# Substitutions in a minibinder against a non-specific lipid-transfer protein from Euphorbiaceae

Target sequence: MSGAAAATRLFAFLNLLLLLSKAALPYPVSAVPCSDVVTKVIPCLDYVAGKSNDPSKPCCGGVKQLWDLTKTKPDKQAVCECLKKQLSPIKYDPNRIAQLPKKCGLSFTLPPITPKYDCTTVV

Starting binder sequence: SIIREAKELADYLLRLLRRRLRRLEREGGGHEEEIRLVREFIREVEEVRREISDPDDAWETYKSLFLIIGFLQ

Computed backbone of the complex, before any changes:
């Protein structure tokens, strides 16, 4: 089965499941939902997982967009917790996360988000 | 290998879905449609997992599984 065909079928089931689950009352969380965080940074996956040596332009764009959307400490903490949870089942290099701003020509810094990183320390 | 990594990520998604299924079953009536859908989703992930055989397709599947997990967690 091709990867595109597999994705199409899996996302069809995901969409149906999300529709059924949205009957629950919404809770205010962060300004940036975790699904949006993952969508913006998924182009970075091959870089942080060591499958490529440099971040792609879509990766760099996603990192900048996410940074621009997360201006408060609570929002930054929520994104940090989202990424820790999302990265937990995969093999990745936290130092590559920290290298992203410099490699992308961006003027801000990011921490090496390890599985045990203390998200209360984000700035 | 990327094929092994994609299968491991599919296994993680299966654990999330099976956990969700057990919770819905314990909660009793009112969840029949969601239970049926989660069972179908589990079967589909199992089929995708079995069919991962080409490295380029495996990486695309890996990224799809990663994104799906992000929506469910």
């Amino acid at each position: 089965m091709s990867g595109a065909a597999a994705a199409t079928r899996l996302f069809a089931f995901l969409n149906l499941l999300l529709l059924l689950s949205k009957a629950a009352l919404p809770y205010p969380v962060s300004a940036v939902p975790c699904s949006d965080v993952v969508t913006k940074v998924i182009p970075c996956l091959d870089y942080v997982a060591g499958k490529s040596n440099d971040p792609s332009k879509p990766c760099c764009g996603g990192v900048k967009q996410l940074w621009d959307l997360t201006k408060t400490k609570p929002d930054k903490q929520a994104v940090c917790e989202c990424l820790k949870k999302q990265l937990s089942p995969i093999k990745y290099d936290p130092n590559r996360i920290a290298q992203l701003p410099k490699k992308c020509g961006l003027s801000f810094t990011l921490p090496p988000i390890t599985p045990k990183y203390d998200c209360t320390t984000v700035v | 290998s990327i094929i092994r990594e994609a299968k491991e990520l599919a296994d993680y998604l299966l654990r999330l879905l099976r956990r969700r299924l057990r919770r819905l079953e314990r909660e009793g009536g009112g969840h029949e449609e969601e239970i049926r859908l989660v069972r179908e989703f589990i079967r589909e992930v199992e089929e995708v997992r079995r069919e991962i055989s080409d490295p380029d397709d495996a990486w695309e599947t890996y990224k799809s599984l990663f994104l799906i997990i992000g929506f469910l967690q």

The site on this lipid-transfer protein had three parts: a largely nonpolar N-terminal helix including Phe11, Phe13, Leu14 and Leu17; a helical surface bearing Val38, Ile42 and Leu45; and the segment from Lys85 to Lys91. The 73-residue binder met it with three helices. All structures and binding effects were computed rather than measured, and may be mistaken.

## Round 1: Asp57Ala/Gly70Lys/Leu72Gly

In the starting binder, Asp57 and the Gly70 backbone hydrogen-bonded to the target's Gly3 backbone and Gln86, respectively, while Leu72 rested on target Leu14. Replacing them was predicted to be strongly deleterious, and the variant was discarded. It could not be placed reliably on the target. Lysine may have crowded the space beside Gln86, and glycine may have destabilized the helix, but these effects were not separated.

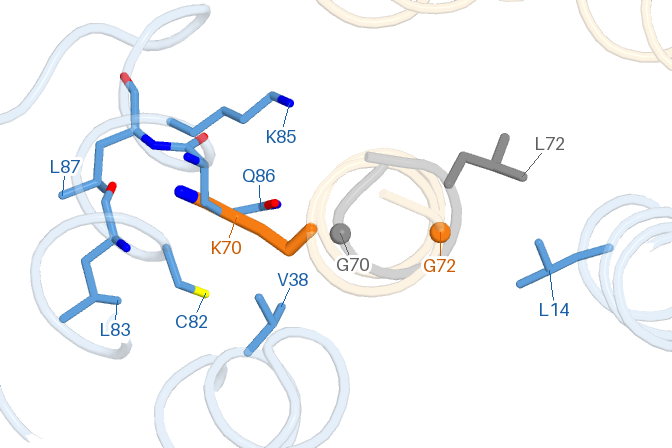
Gly70Lys and Leu72Gly laid onto the starting pose near target Leu14, Val38 and Gln86, with old side chains gray, new ones orange and target residues blue. Dashes in these pictures mark polar contacts in a single prediction; the text follows the consensus of the predictions, so the two can differ.

## Round 2: Arg20Tyr/Leu67Lys

Binder Arg20 touched target Leu17 and hydrogen-bonded to Ser21; binder Leu67 lay against target Phe11, Val38 and Ile42. The pair of substitutions was predicted to weaken binding and was dropped. Tyr20 preserved arginine's contacts, whereas Lys67 reached only Phe11. A charge in this nonpolar patch was the likelier cause.

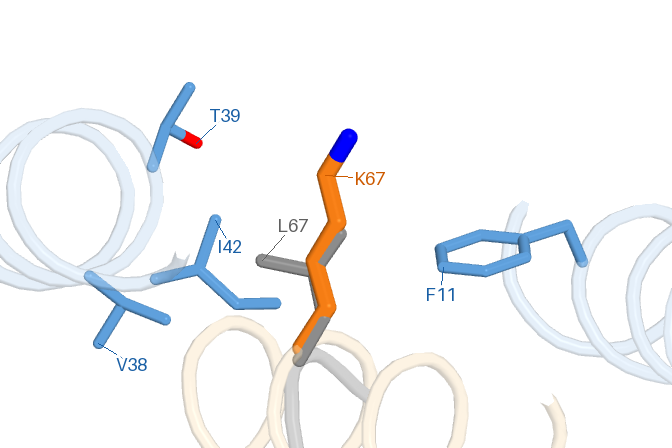
Leu67Lys beside target Phe11, Val38, Thr39 and Ile42.

## Round 3: Leu37Val/Leu67Val/Phe71His

Binder Leu37 covered target Phe13, Leu16, Leu17 and Leu20, Leu67 occupied its nonpolar patch, and Phe71 met target Leu14 and Ser35. The predicted effect was neutral, so the starting design remained. Val37 lost Phe13 and Val67 lost target Val38, while His71 added Leu18. The smaller side chains apparently preserved enough packing.

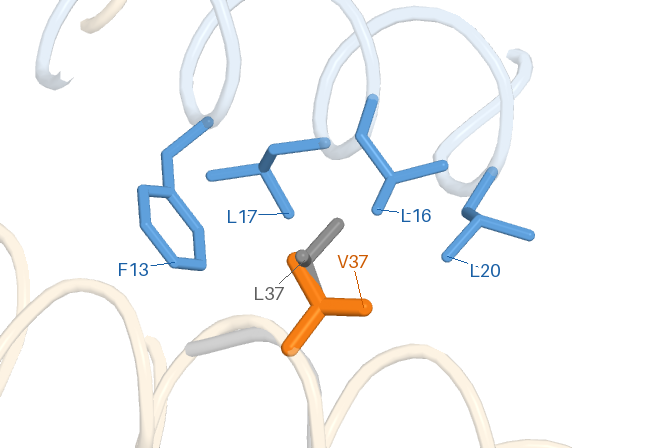
Leu37Val with target Phe13, Leu16, Leu17 and Leu20.

## Round 4: Ser64Ala/Phe66Trp

Binder Ser64 faced target Ala7 and Phe11. Binder Phe66 sat among target Val38, Ile42, Leu45, Gln86, Leu87 and Ile90, its backbone hydrogen-bonded to Gln86. The combination was predicted to be beneficial and became the best design so far.

Ala64 kept serine's contacts. Trp66 gave up Leu87 but added a hydrogen bond to the Gln86 backbone, and binder Trp59 gained one to target Asp46. The indole's hydrogen-bond donor and alanine's fit to a nonpolar helical site may both have helped.

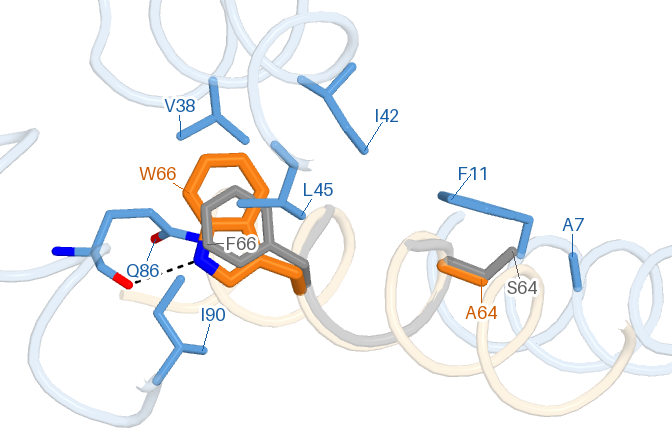
Phe66Trp and Ser64Ala with target Ala7, Phe11, Ile42, Leu45 and Gln86.

## Round 5: Ala64Met

The binder's new Ala64, against target Ala7 and Phe11, was lengthened to methionine. This was predicted to be neutral and was not kept. Met64 also reached target Leu10, but binder Asp57 and Glu60 stopped packing against target Gly3, perhaps offsetting the gain.

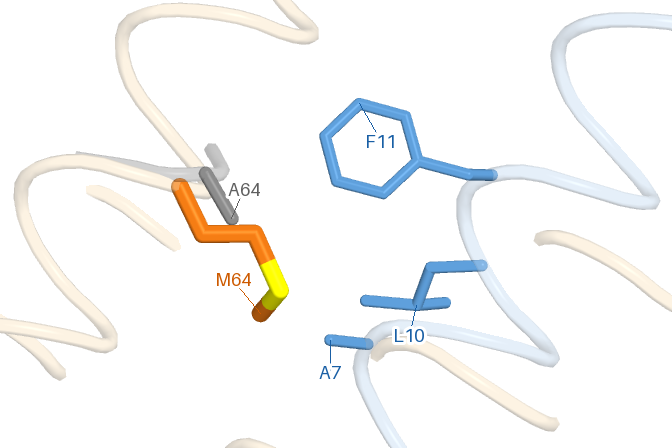
Ala64Met beside target Ala7, Leu10 and Phe11.

## Round 6: Phe71His

Binder Phe71, adjoining target Leu14 and Ser35, was now changed alone. Predicted binding was essentially unchanged, and phenylalanine stayed. Histidine touched the same residues, suggesting that a more polar ring could serve at this partly polar spot.

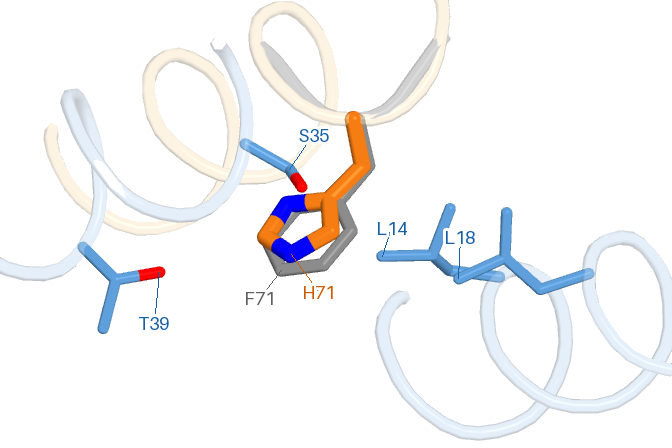
Phe71His with target Leu14, Leu18, Ser35 and Thr39.

## Round 7: Ile2Arg

Binder Ile2 only grazed target Lys51. Arginine in its place was predicted to be neutral and was not adopted. It made no lasting target contact, and there had probably been little to lose.

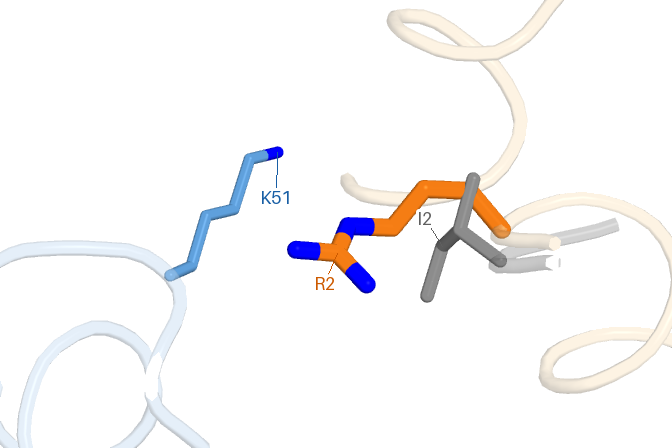
Ile2Arg near target Lys51.

## Round 8: Tyr12Lys/Leu67Val/Phe71His

Binder Tyr12 leaned on target Pro89; it was replaced along with Leu67, beside target Phe11, and Phe71, beside target Leu14. The set was predicted to be deleterious and was rejected.

Lys12 made no persistent contact, and binder Leu9 lost target Ile90. Val67 lost target Val38, while His71 gained a hydrogen bond to target Thr39. Because the latter two substitutions had been tolerated in round 3, removing the ring from Pro89 was the most plausible cause.

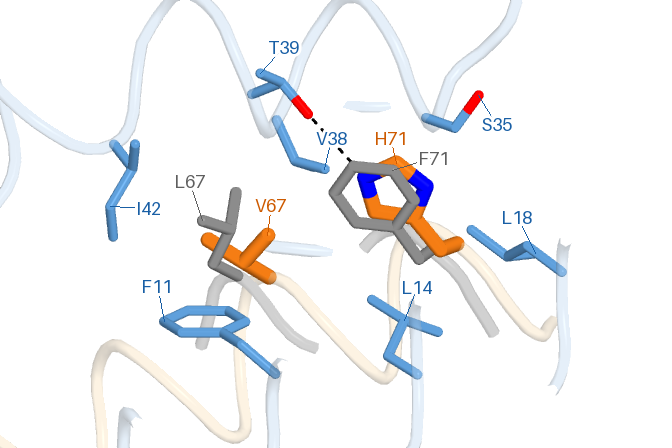
Phe71His and Leu67Val with target Phe11, Leu14, Ser35, Thr39 and Ile42.

## Round 9: Tyr12Arg/Val38Ile

Binder Tyr12 and Val38 contacted target Pro89 and Leu17, respectively. Together, their replacements were predicted to weaken binding, and neither was retained. Both contacts survived, and Arg12 added a hydrogen bond to the target's Lys85 backbone. However, binder Leu9, Arg20 and Tyr62 lost packing against target Ile90, Leu17 and Leu45, respectively, suggesting a poorer overall fit.

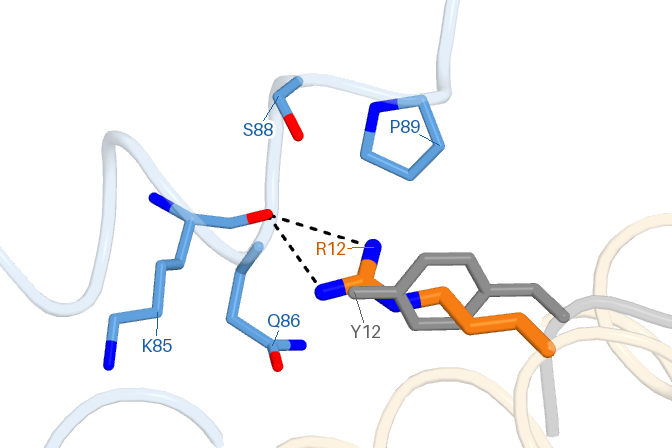
Tyr12Arg beside target Lys85, Gln86, Ser88 and Pro89.

## Round 10: Tyr12Phe/Gln73Leu

These substitutions removed the hydroxyl of binder Tyr12, beside target Pro89, and the amide of Gln73, which touched target Lys85 and hydrogen-bonded to Gln86. Binding was predicted to weaken greatly, and the variant was set aside.

Phe12 and Leu73 kept their packing partners, but the bond to Gln86 disappeared, as did that between binder Trp59 and target Asp46. These losses did not clearly account for so large an effect, and the missing hydroxyl may have mattered.

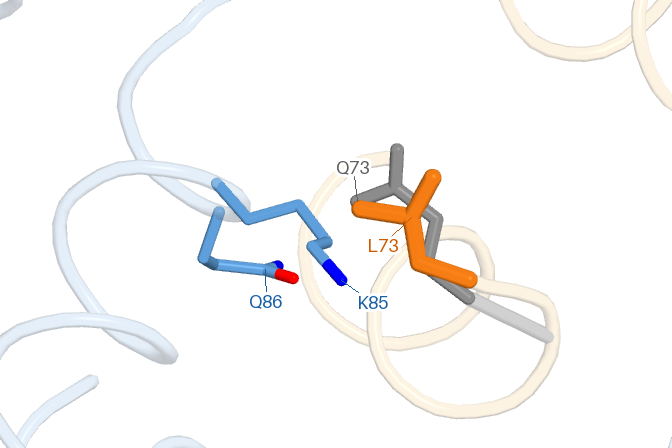
Gln73Leu with target Lys85 and Gln86.

## Round 11: Leu37Val/Tyr62Asn/Ala64Ile

Binder Leu37 lay over target Phe13 and nearby leucines, Tyr62 over Leu45 and Ile90, and Ala64 over Ala7 and Phe11. The three substitutions were predicted to be neutral overall and were not carried forward.

Val37 lost Phe13, Asn62 merely brushed Ile90, and Ile64 kept alanine's partners. As in round 5, binder Asp57 and Glu60 withdrew from target Gly3. New packing of binder Trp59 on target Ala49, and binder Lys63 on target Leu45, may have compensated.

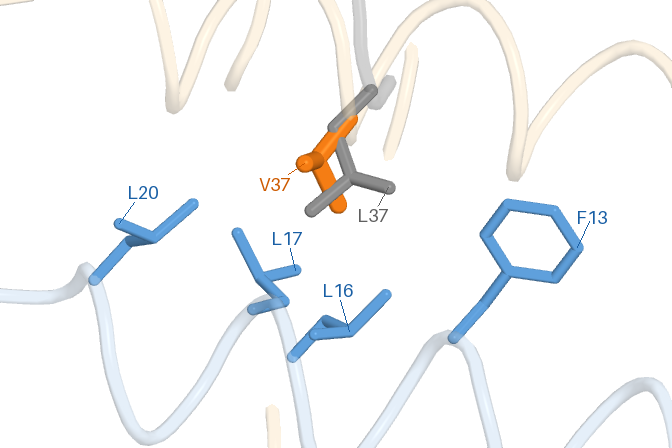
Leu37Val against target Phe13, Leu16, Leu17 and Leu20.

## Round 12: Ile2Lys/Leu37Val/Glu40Ala

Binder Ile2 scarcely reached target Lys51, while Leu37 and Glu40 both contacted target Phe13. This variant was predicted to strengthen binding and took over as the best design so far.

Lys2 packed against Lys51, Val37 retained only the target leucines, and Ala40 stayed on Phe13. Since Leu37Val had appeared in two neutral variants, the other substitutions seemed likelier contributors. Removing a charge beside Phe13 was a reasonable explanation, though it was never tested alone.

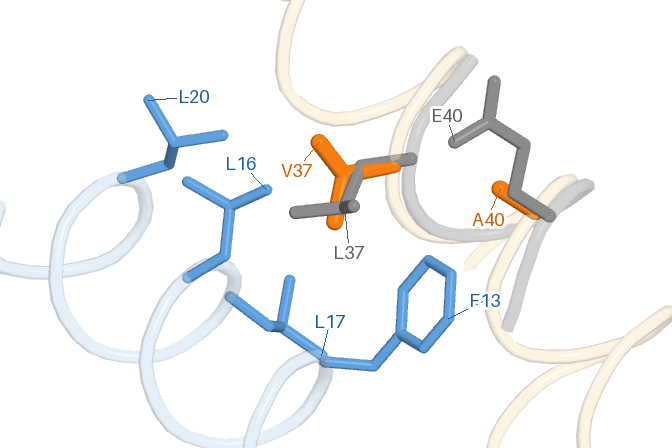
Leu37Val and Glu40Ala with target Phe13, Leu16, Leu17 and Leu20.

## Round 13: Glu33Ala/Arg36Ala

Binder Glu33 touched target Leu20, whereas Arg36 had no consistent partner on the target. Shortening both was predicted to be neutral, and the originals remained. Ala33 still met Leu20 and Ala36 stayed clear, so these charges probably contributed little.

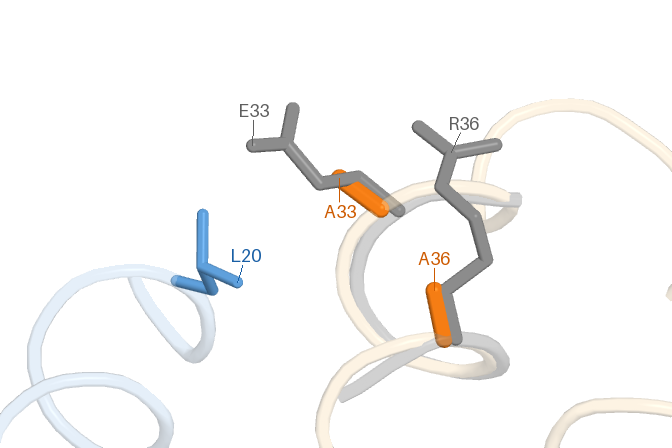
Glu33Ala and Arg36Ala near target Leu20.

## Round 14: Phe71His

In the updated binder, Phe71 contacted target Leu14, Leu18 and Ser35. Histidine was again predicted to be neutral and was not kept. It lost Leu18 while binder Leu67 gained target Thr39, apparently an even exchange.

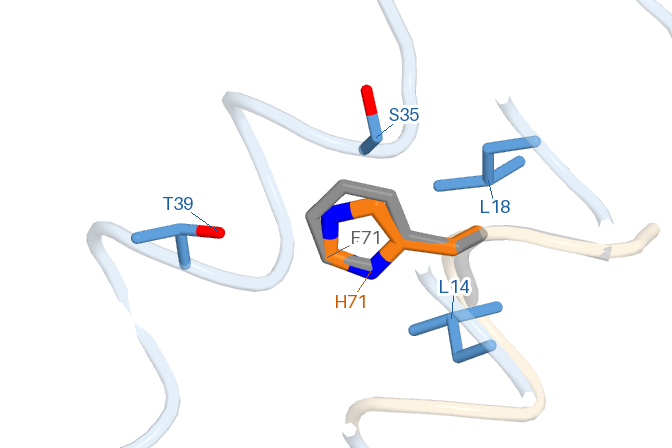
Phe71His beside target Leu14, Leu18, Ser35 and Thr39.

## Round 15: Leu67Val

Binder Leu67, against target Phe11, Val38 and Ile42, was shortened on its own. No appreciable change in binding was predicted, and leucine stayed. Valine kept all these contacts. Set beside the lysine variant, this suggested that nonpolar character mattered more than length.

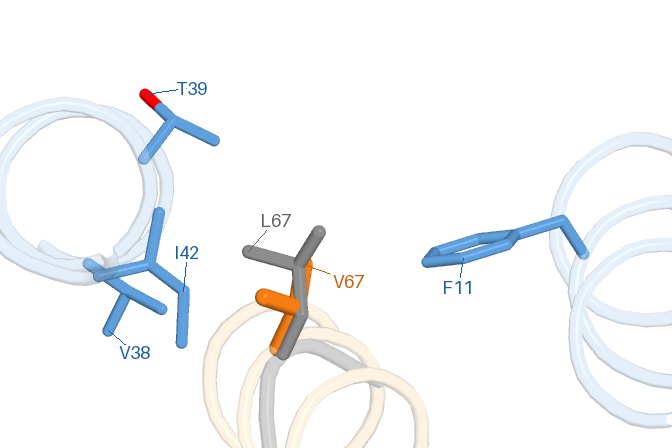
Leu67Val with target Phe11, Val38, Thr39 and Ile42.

## Round 16: Val38Thr/Gln73Phe

Binder Val38 rested on target Leu17, and Gln73 hydrogen-bonded to target Gln86 and the Lys85 backbone. The predicted outcome was neutral, leaving the best design so far in place.

Thr38 made only slight contact with Leu17, which binder Leu72 now reached, and Phe73 held Lys85 only through a backbone hydrogen bond. The side-chain bond to Gln86 thus seemed dispensable, shifting suspicion for round 10 toward Tyr12Phe.

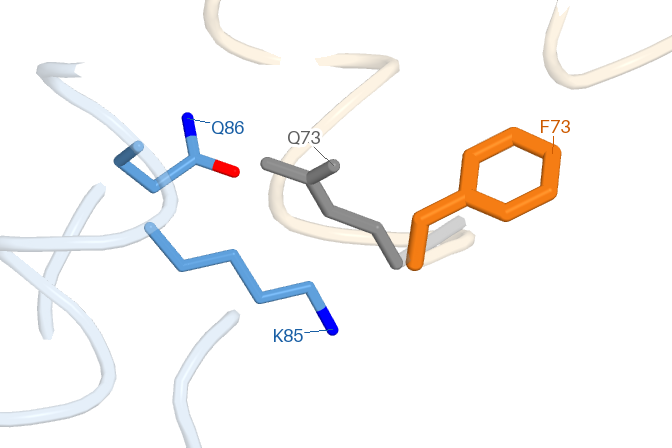
Gln73Phe beside target Lys85 and Gln86.

## Round 17: Glu27Ala

Binder Glu27, in the first helix, had no stable target contact. Alanine was predicted to be neutral and was not adopted. It too stayed away from the target, which probably explained the result.

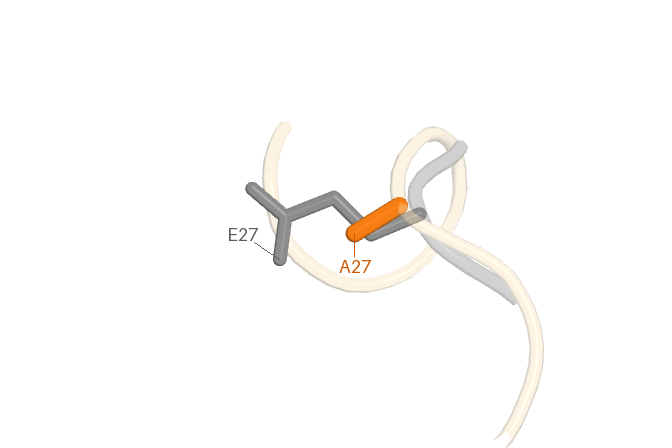
Glu27Ala, with no target residue close enough to be drawn.

## Round 18: Thr61Val

Binder Thr61 lightly touched target Gly3 and Ala6. Valine, similar in shape but without a hydroxyl, was predicted to be beneficial and was kept.

Its contacts were equally slight, while binder Glu51 lost target Met1 and a salt bridge to Arg9, and binder Leu65 lost target Leu10. The contacts therefore did not explain the gain; valine may simply have suited the nonpolar surroundings better.

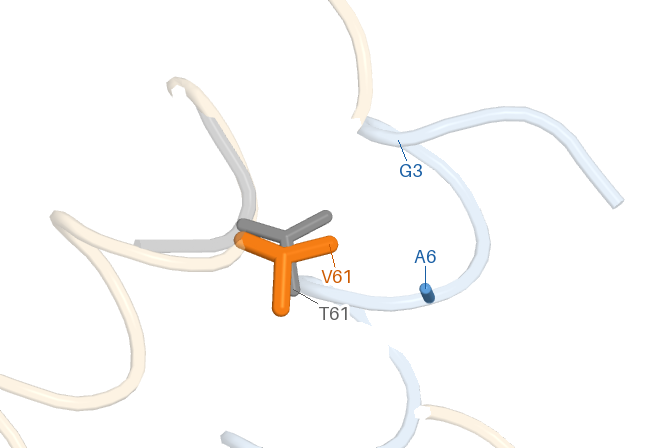
Thr61Val near target Gly3 and Ala6.

## The final design and what the target favored

The best design overall carried Ile2Lys, Leu37Val, Glu40Ala, Thr61Val, Ser64Ala and Phe66Trp. Its interface was modelled with confidence, and it was predicted to bind far better than the starting design.

Final binder sequence: SKIREAKELADYLLRLLRRRLRRLEREGGGHEEEIRVVRAFIREVEEVRREISDPDDAWEVYKALWLIIGFLQ

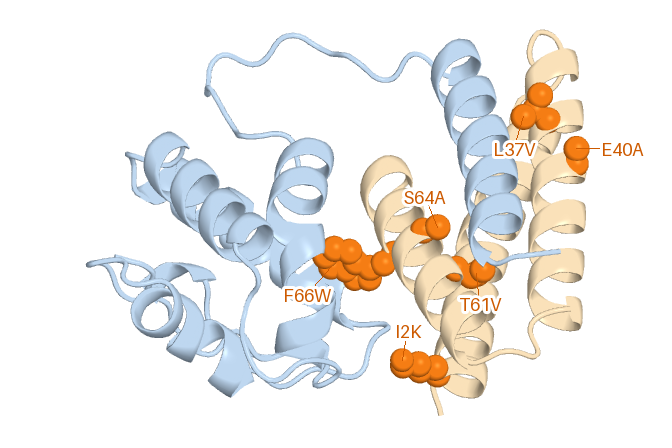
The final complex, with the target pale blue, the binder pale orange and side chains that differ from the start as orange spheres.

The predictions favored nonpolar coverage of the target's N-terminal helix, supplied by binder Val37, Ala40, Phe41, Ala64, Ile68 and Leu72. Binder Trp66 and Leu67 covered the surface around target Val38 and Ile42, with tryptophan also hydrogen-bonding to Gln86. Binder Glu5, Glu44 and Lys63 formed salt bridges to target Lys51, Arg9 and Asp46, respectively, although these pairs were never varied.

On the binder, the predictions favored valine over threonine at position 61, the only gain traced to a single substitution. Alanine sufficed at 64, where larger side chains brought no predicted benefit. Position 67 accepted leucine or valine, and 71 accepted phenylalanine or histidine.

The predictions argued for keeping binder Tyr12 against target Pro89, since every variant replacing it fared worse, though always with other substitutions present. With the same caveat, they argued against lysine at binder position 67 and against jointly disturbing binder Asp57, Gly70 and Leu72.